Engineer: A tryptophan sits amid the largely hydrophobic helices of this site on a Prevotellaceae metalloproteinase. The target is: MKEMTNKSKLISLENKRNHVVVTKVTQGEYSKICSAAKSCNMTVSSFVRARCLGYKPKNKLSNEEIKLLGNLAKCRIDMVNFANALSGLTNEQKLSLFRNYRVMFDWYERVVPITNAVVDYLQSVQKVNDFPSSST

The starting minibinder is: GDEEEYRKLGQAFDGQLKVAAGLRVFLRLLMEAMAVPPGSEEQGRILRQMIKTRLNFFKLVRKAVDLFEEYLVAALKYRARKAAEQ

Modelled complex:
């Protein structure tokens, strides 16, 4: 038989968001609030609550931005490791390795989707933020 | 106020475009190496060119990582300034 302690139940109730605060704002104020929440990757509700409680939300990279940078950085790490492995081989050994086209294809197949994802993200940023397109 | 972010966005694009250009060169050499007899002197010459091109490609990817990171940093600075103005 499992049950919450009375202390655990009291903590759960105290953390419940079951009250509403209402105010009216102008259209300009509304736009500014929504823009600020968006720049912090927060809902308007969460942003307003944080600011009213004296907490200043920090801007953070989105999960997508972190994933894209991480995947691209993994490509760099793999290349450093591969370059180190090559440094100990003779030219004949390098040629023998490169005649195995599978190694070269594996690199191509790994890099293309990662770079395409970064380009797609950058293009989406241009459209949302009204930056001029730089792609040709 | 977003001139730095816009400039870094363009540099991040340029980094990716250079990687794409390097990939096209690399793929072309690979296809040429596959079109000649295995073990031939001609294949050996193409494979040596591929080794050189691949090392240059690694430099392009390294730069692309740096440029994308610099863009993300500039974007964070802009987001922080906009939040502070509110």

Analyst: Two binder helices lie across that site, around target W107. All structures and outcomes here come from computation, not experiment.

Engineer: Might the binder's F13→L variant be expected to bind more poorly?

Analyst: No; it is predicted to bind far better, and becomes the running best. On the first helix, leucine keeps phenylalanine's contacts with target L122 and Q123 and adds V119, suggesting a better fit. Binder Y6 also trades target F131 and P132 for N129.

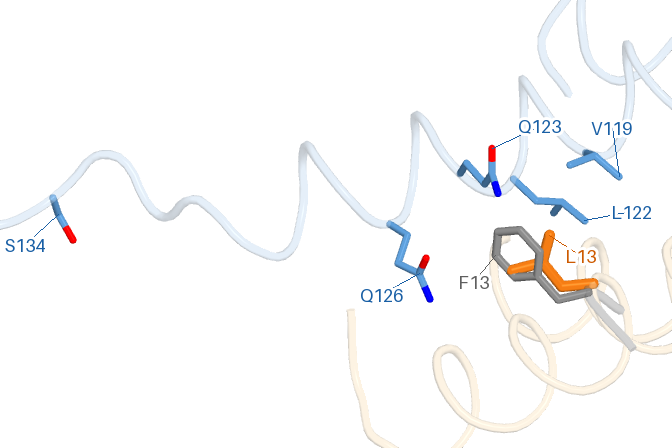
F13→L, old side chain gray and new orange, with target residues including V119, L122 and Q123 in blue. These views use one predicted model apiece and draw its polar contacts as dashes; some don't hold up in repeat predictions, and the text doesn't count them.

Engineer: Does F68→V weaken the interaction?

Analyst: Yes, severely, in the prediction. This second-helix ring touches target L68, L69, L72, V118, Y121 and L122. Valine probably cannot fill that pocket, though the variant has no reliable pose to inspect.

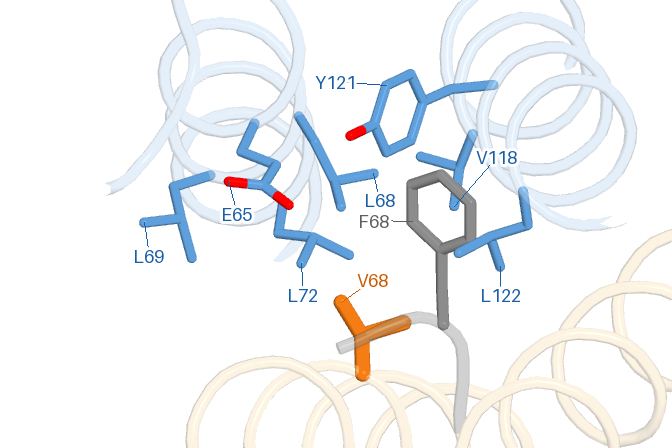
F68→V with target L68, L69, L72 and Y121.

Engineer: Would L27→K/V61→H help or hurt?

Analyst: Help greatly, by prediction, and both carry forward. Lysine keeps leucine's contact with target Y108. Valine reaches only target M79, whereas histidine adds L72, C75 and R76 and hydrogen-bonds to the L72 backbone. Fuller packing may contribute, but neither substitution is isolated.

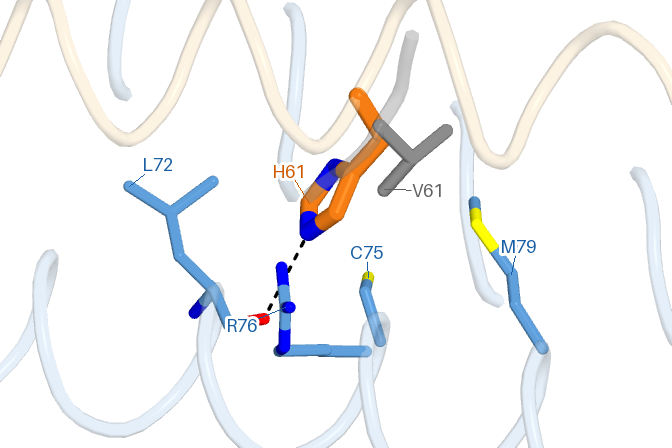
V61→H with target L72, C75, R76 and M79.

Engineer: Might L23→F bind more poorly?

Analyst: Yes, much poorer binding is expected. Leucine nestles among target W107, Y108, V111, V112 and T115. Phenylalanine loses W107 and the binder shifts, suggesting the ring is too bulky.

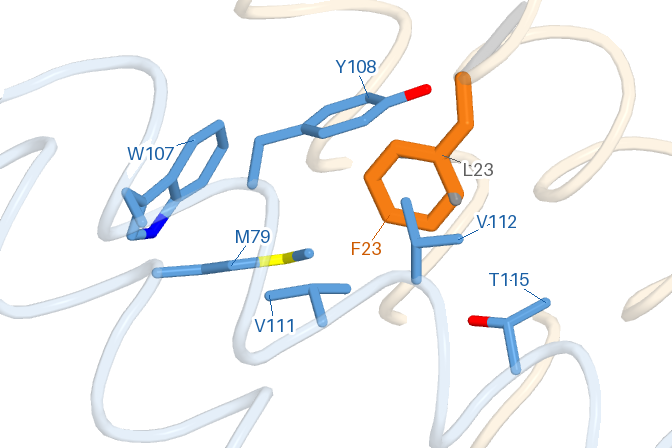
L23→F with target W107, Y108, V111 and V112.

Engineer: Does E5→M/L72→H weaken the interaction?

Analyst: Yes, predicted binding weakens. Binder position 5 has no stable contact either way. At 72, histidine keeps target L61 and E65 but loses L69, so that patch may prefer a nonpolar partner.

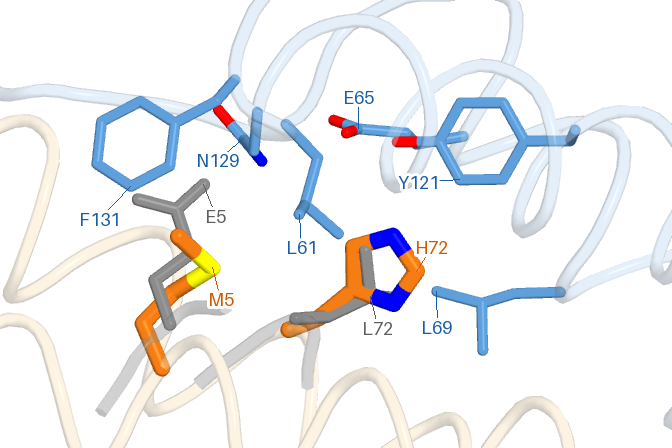
E5→M/L72→H with target L61, E65, L69 and F131.

Engineer: Would R62→D help or hurt?

Analyst: It is predicted to help, and joins the running best. The binder's arginine sits near target R76, positive against positive. Aspartate replaces that likely repulsion with a salt bridge, and binder D66 forms another to the same residue.

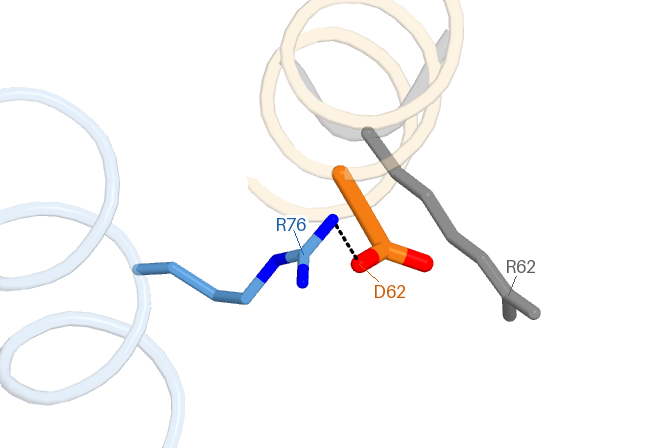
R62→D with target R76.

Engineer: Might I51→W/V65→Q bind more poorly?

Analyst: No; predicted binding is similar, so the running best stands. Tryptophan adds target N91 and L95 to isoleucine's K94 and F98, while glutamine retains target L72 and R76. Contacts lost elsewhere may offset the additions.

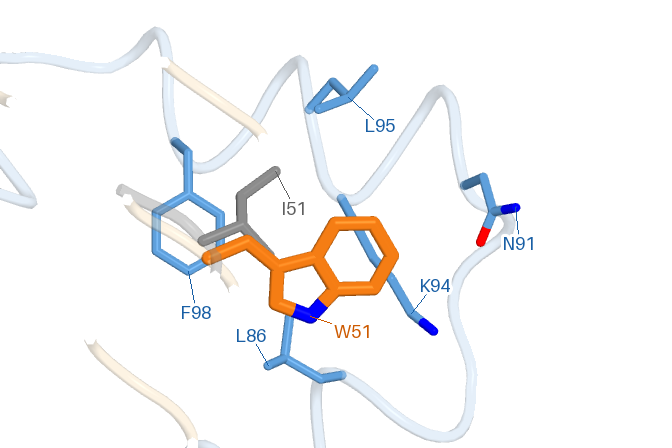
I51→W with target N91, K94, L95 and F98.

Engineer: Does M34→L/H61→S weaken the interaction?

Analyst: Yes, a large loss is predicted. Methionine rests on target Y101, and serine seems too small to replace histidine between target L72 and M79. With two substitutions and no trustworthy pose, the cause stays uncertain.

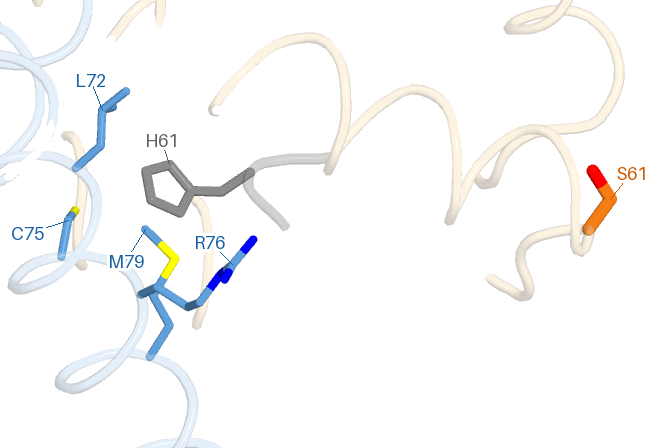
H61→S laid onto the earlier pose, with target L72, C75, R76 and M79.

Engineer: Would Q16→L/L23→E help or hurt?

Analyst: Hurt badly, as modelled. Binder position 16 lets go of target V118, position 23 leaves the patch around target W107, and the binder moves. Burying glutamate's charge there is plausibly too costly.

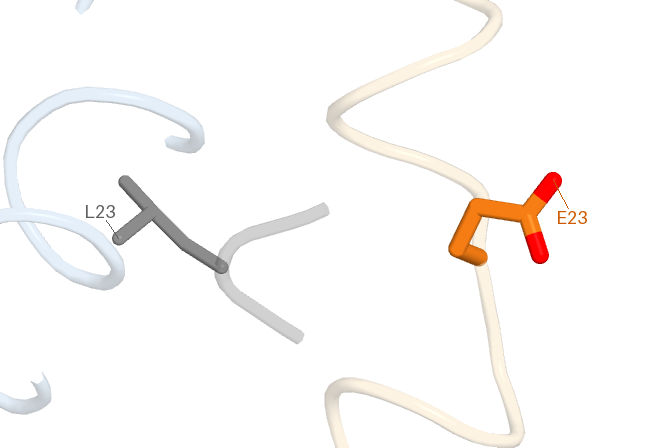
L23→E, with the old binder laid onto the new pose.

Engineer: Might F26→Y/L30→T bind more poorly?

Analyst: No; similar binding is expected. Tyrosine keeps target F98 and W107, adds Y108 and hydrogen-bonds to the M104 backbone. Threonine keeps target F105 but gives up Y101 and M104. Gain and loss may cancel.

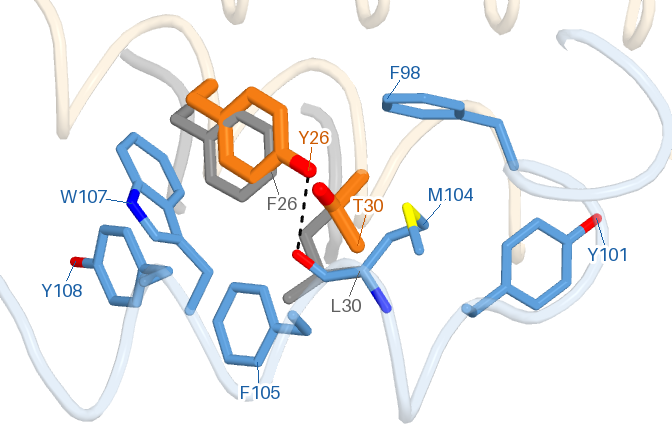
F26→Y/L30→T with target F98, M104, F105 and W107.

Engineer: Does L13→N/I51→A weaken the interaction?

Analyst: Yes, computed binding falls sharply. Asparagine loses target V119 and Q123, keeping L122, and alanine loses target K94, keeping F98. Both remove hydrophobic surface, so either could be responsible.

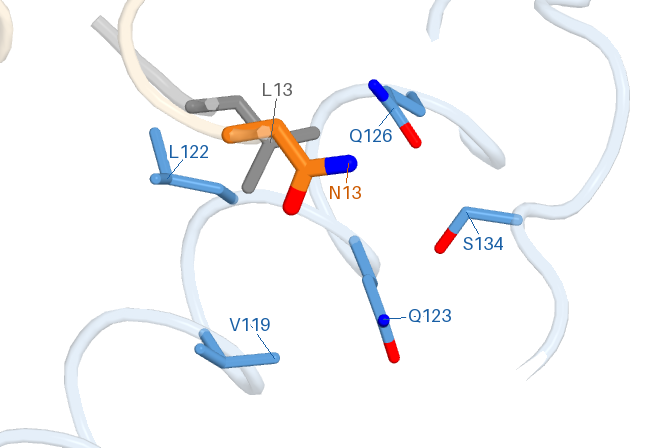
L13→N with target V119, L122 and Q123.

Engineer: Would G44→K/F57→I help or hurt?

Analyst: Help, the predictions say, and both enter the running best. Binder position 44 only grazes target L95 either way, while isoleucine keeps target W107 and drops M79 and V111. These contacts don't explain the gain.

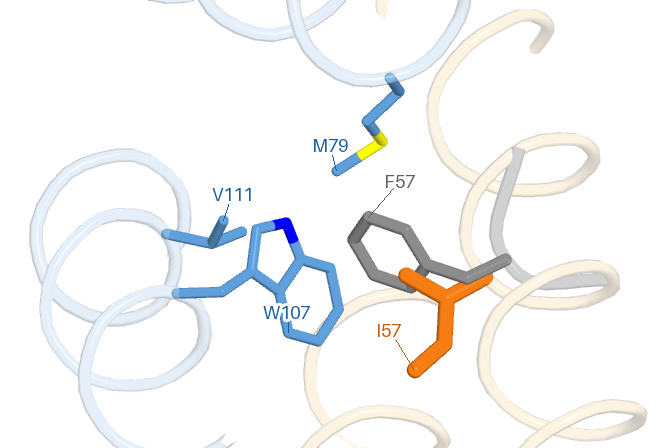
F57→I with target M79, W107 and V111.

Engineer: Might L13→E/L30→S bind more poorly?

Analyst: Yes, far poorer binding is expected. One leucine covers target V119, L122 and Q123, the other Y101, M104 and F105. Neither polar replacement holds a contact and the pose changes, probably because the first helix loses two hydrophobic anchors.

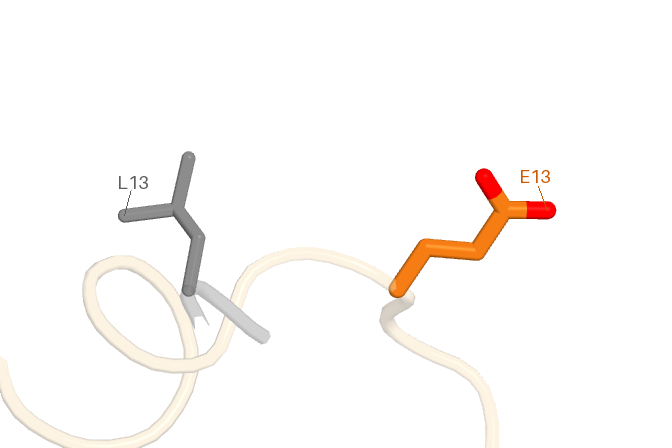
L13→E, with the old binder laid onto the new pose.

Engineer: Does H61→L weaken the interaction?

Analyst: No, the modelled interaction is essentially unaffected, and histidine stays. Leucine still meets target L72, C75 and M79, without the hydrogen bonds to the L72 and R76 backbone. Filling this space seems to matter more than those bonds.

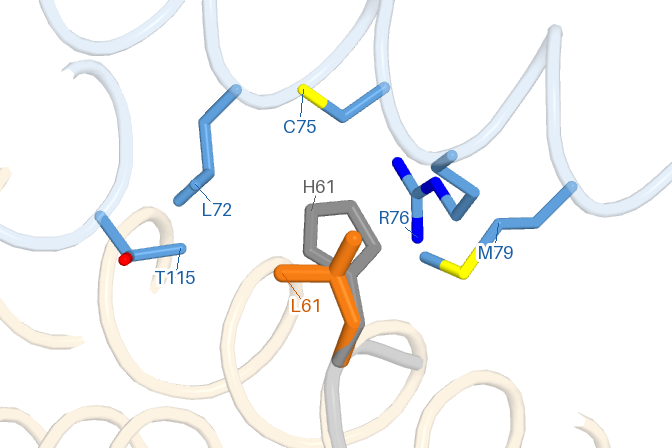
H61→L with target L72, C75, R76 and M79.

Engineer: Would E3→L help or hurt?

Analyst: Neither, really, by prediction. Near the binder's N-terminus, neither side chain makes lasting contact with the target.

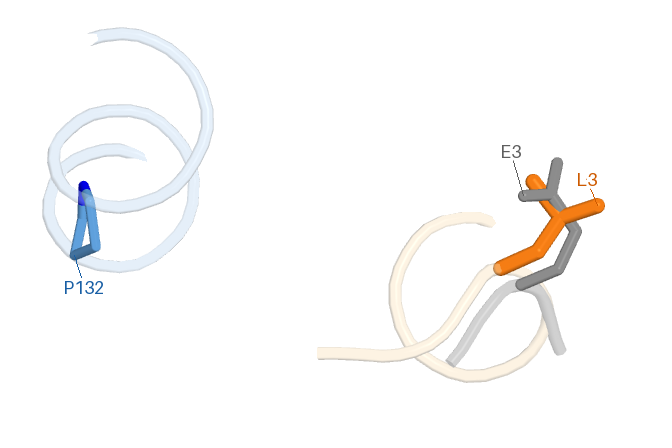
E3→L with target P132.

Engineer: Might R54→M bind more poorly?

Analyst: No; expected binding is about the same. Methionine keeps target F82, F98 and W107 and adds M104. That suggests arginine serves here through its long side chain rather than its charge.

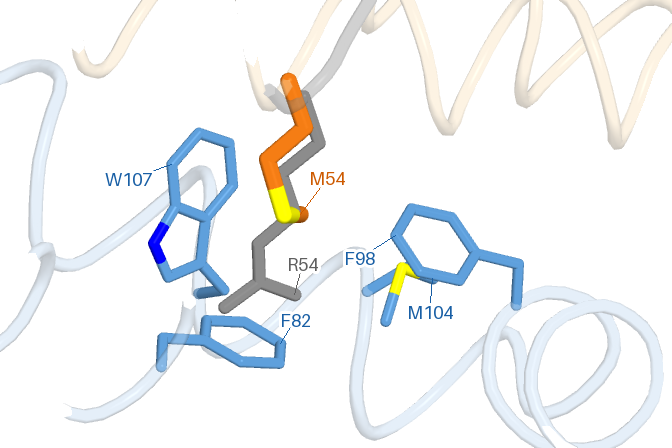
R54→M with target F82, F98, M104 and W107.

Engineer: Does L76→M weaken the interaction?

Analyst: No, little change is predicted. Late in the second helix, methionine keeps target L61 and loses K60, apparently a dispensable contact.

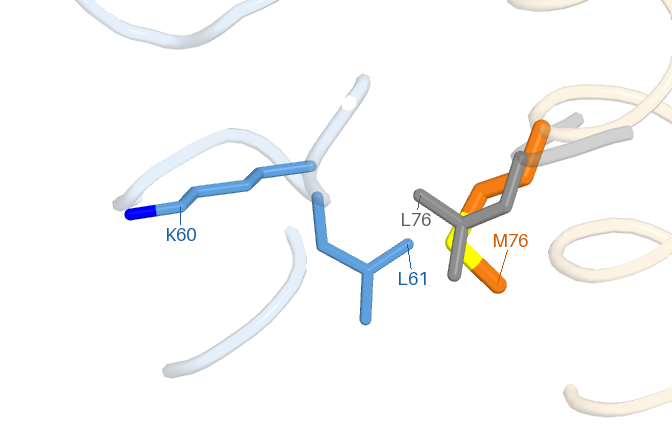
L76→M with target K60 and L61.

Engineer: Would Q43→E/R48→A help or hurt?

Analyst: Neither, as computed. Glutamate keeps the hydrogen bond to target Y101 and adds a salt bridge to R99, while binder position 48 still just brushes target L95. Two hydrogen bonds lost elsewhere may offset the bridge.

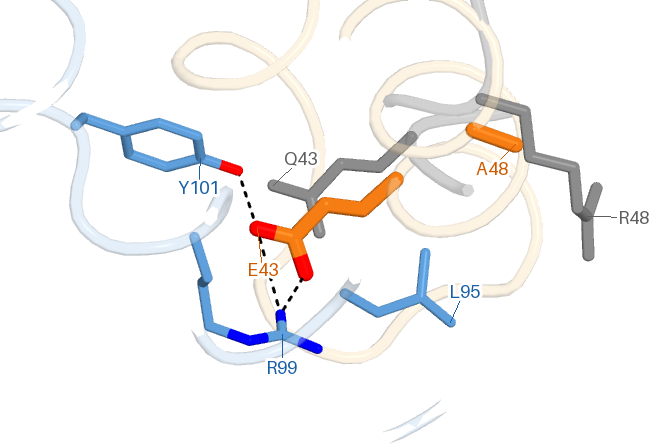
Q43→E/R48→A with target L95, R99 and Y101.

Engineer: Might G1→S/Q43→D bind more poorly?

Analyst: No; comparable binding is predicted. The binder's first residue has no settled contact either way. Aspartate also keeps target Y101 and pairs with R99, a bridge that perhaps only repays the cost of shedding water.

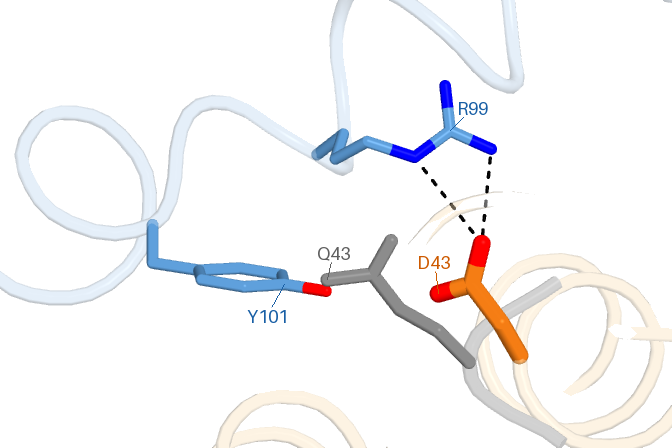
Q43→D with target R99 and Y101.

Engineer: Which design is best overall?

Analyst: The one carrying F13→L/L27→K/G44→K/F57→I/V61→H/R62→D, predicted to bind far better than the start. Its sequence is: GDEEEYRKLGQALDGQLKVAAGLRVFKRLLMEAMAVPPGSEEQKRILRQMIKTRLNIFKLHDKAVDLFEEYLVAALKYRARKAAEQ

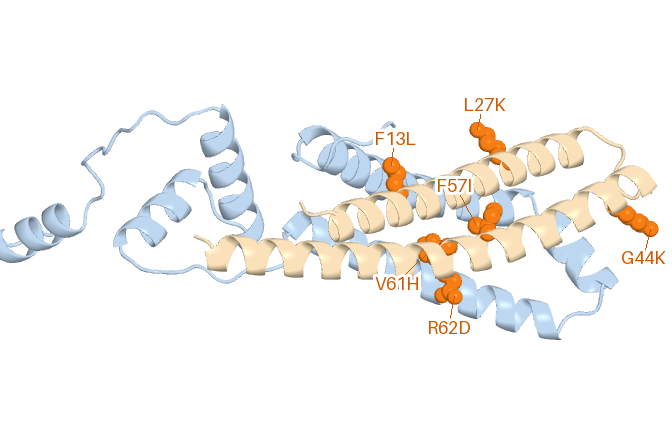
The final complex, target pale blue and binder pale orange, with side chains that differ from the start as orange spheres.

Engineer: What does this target want from a binder?

Analyst: The predictions favor hydrophobic side chains sized to their pockets. On the first helix, that means leucine at 13 against target V119 and L122, and at 23 beside target W107. On the second, they favor phenylalanine at 68, histidine or leucine at 61, and probably leucine at 72. Charge matters most clearly at binder 62, where aspartate complements target R76; an acid facing target R99 brings no evident gain. Binder positions 54 and 76 tolerate methionine.

They disfavor phenylalanine at binder 13 or 23, a small residue at 68, and a positive charge facing target R76. Polar replacements at binder 13 and 23 and serine at 61 also look best avoided, though that evidence comes from paired substitutions.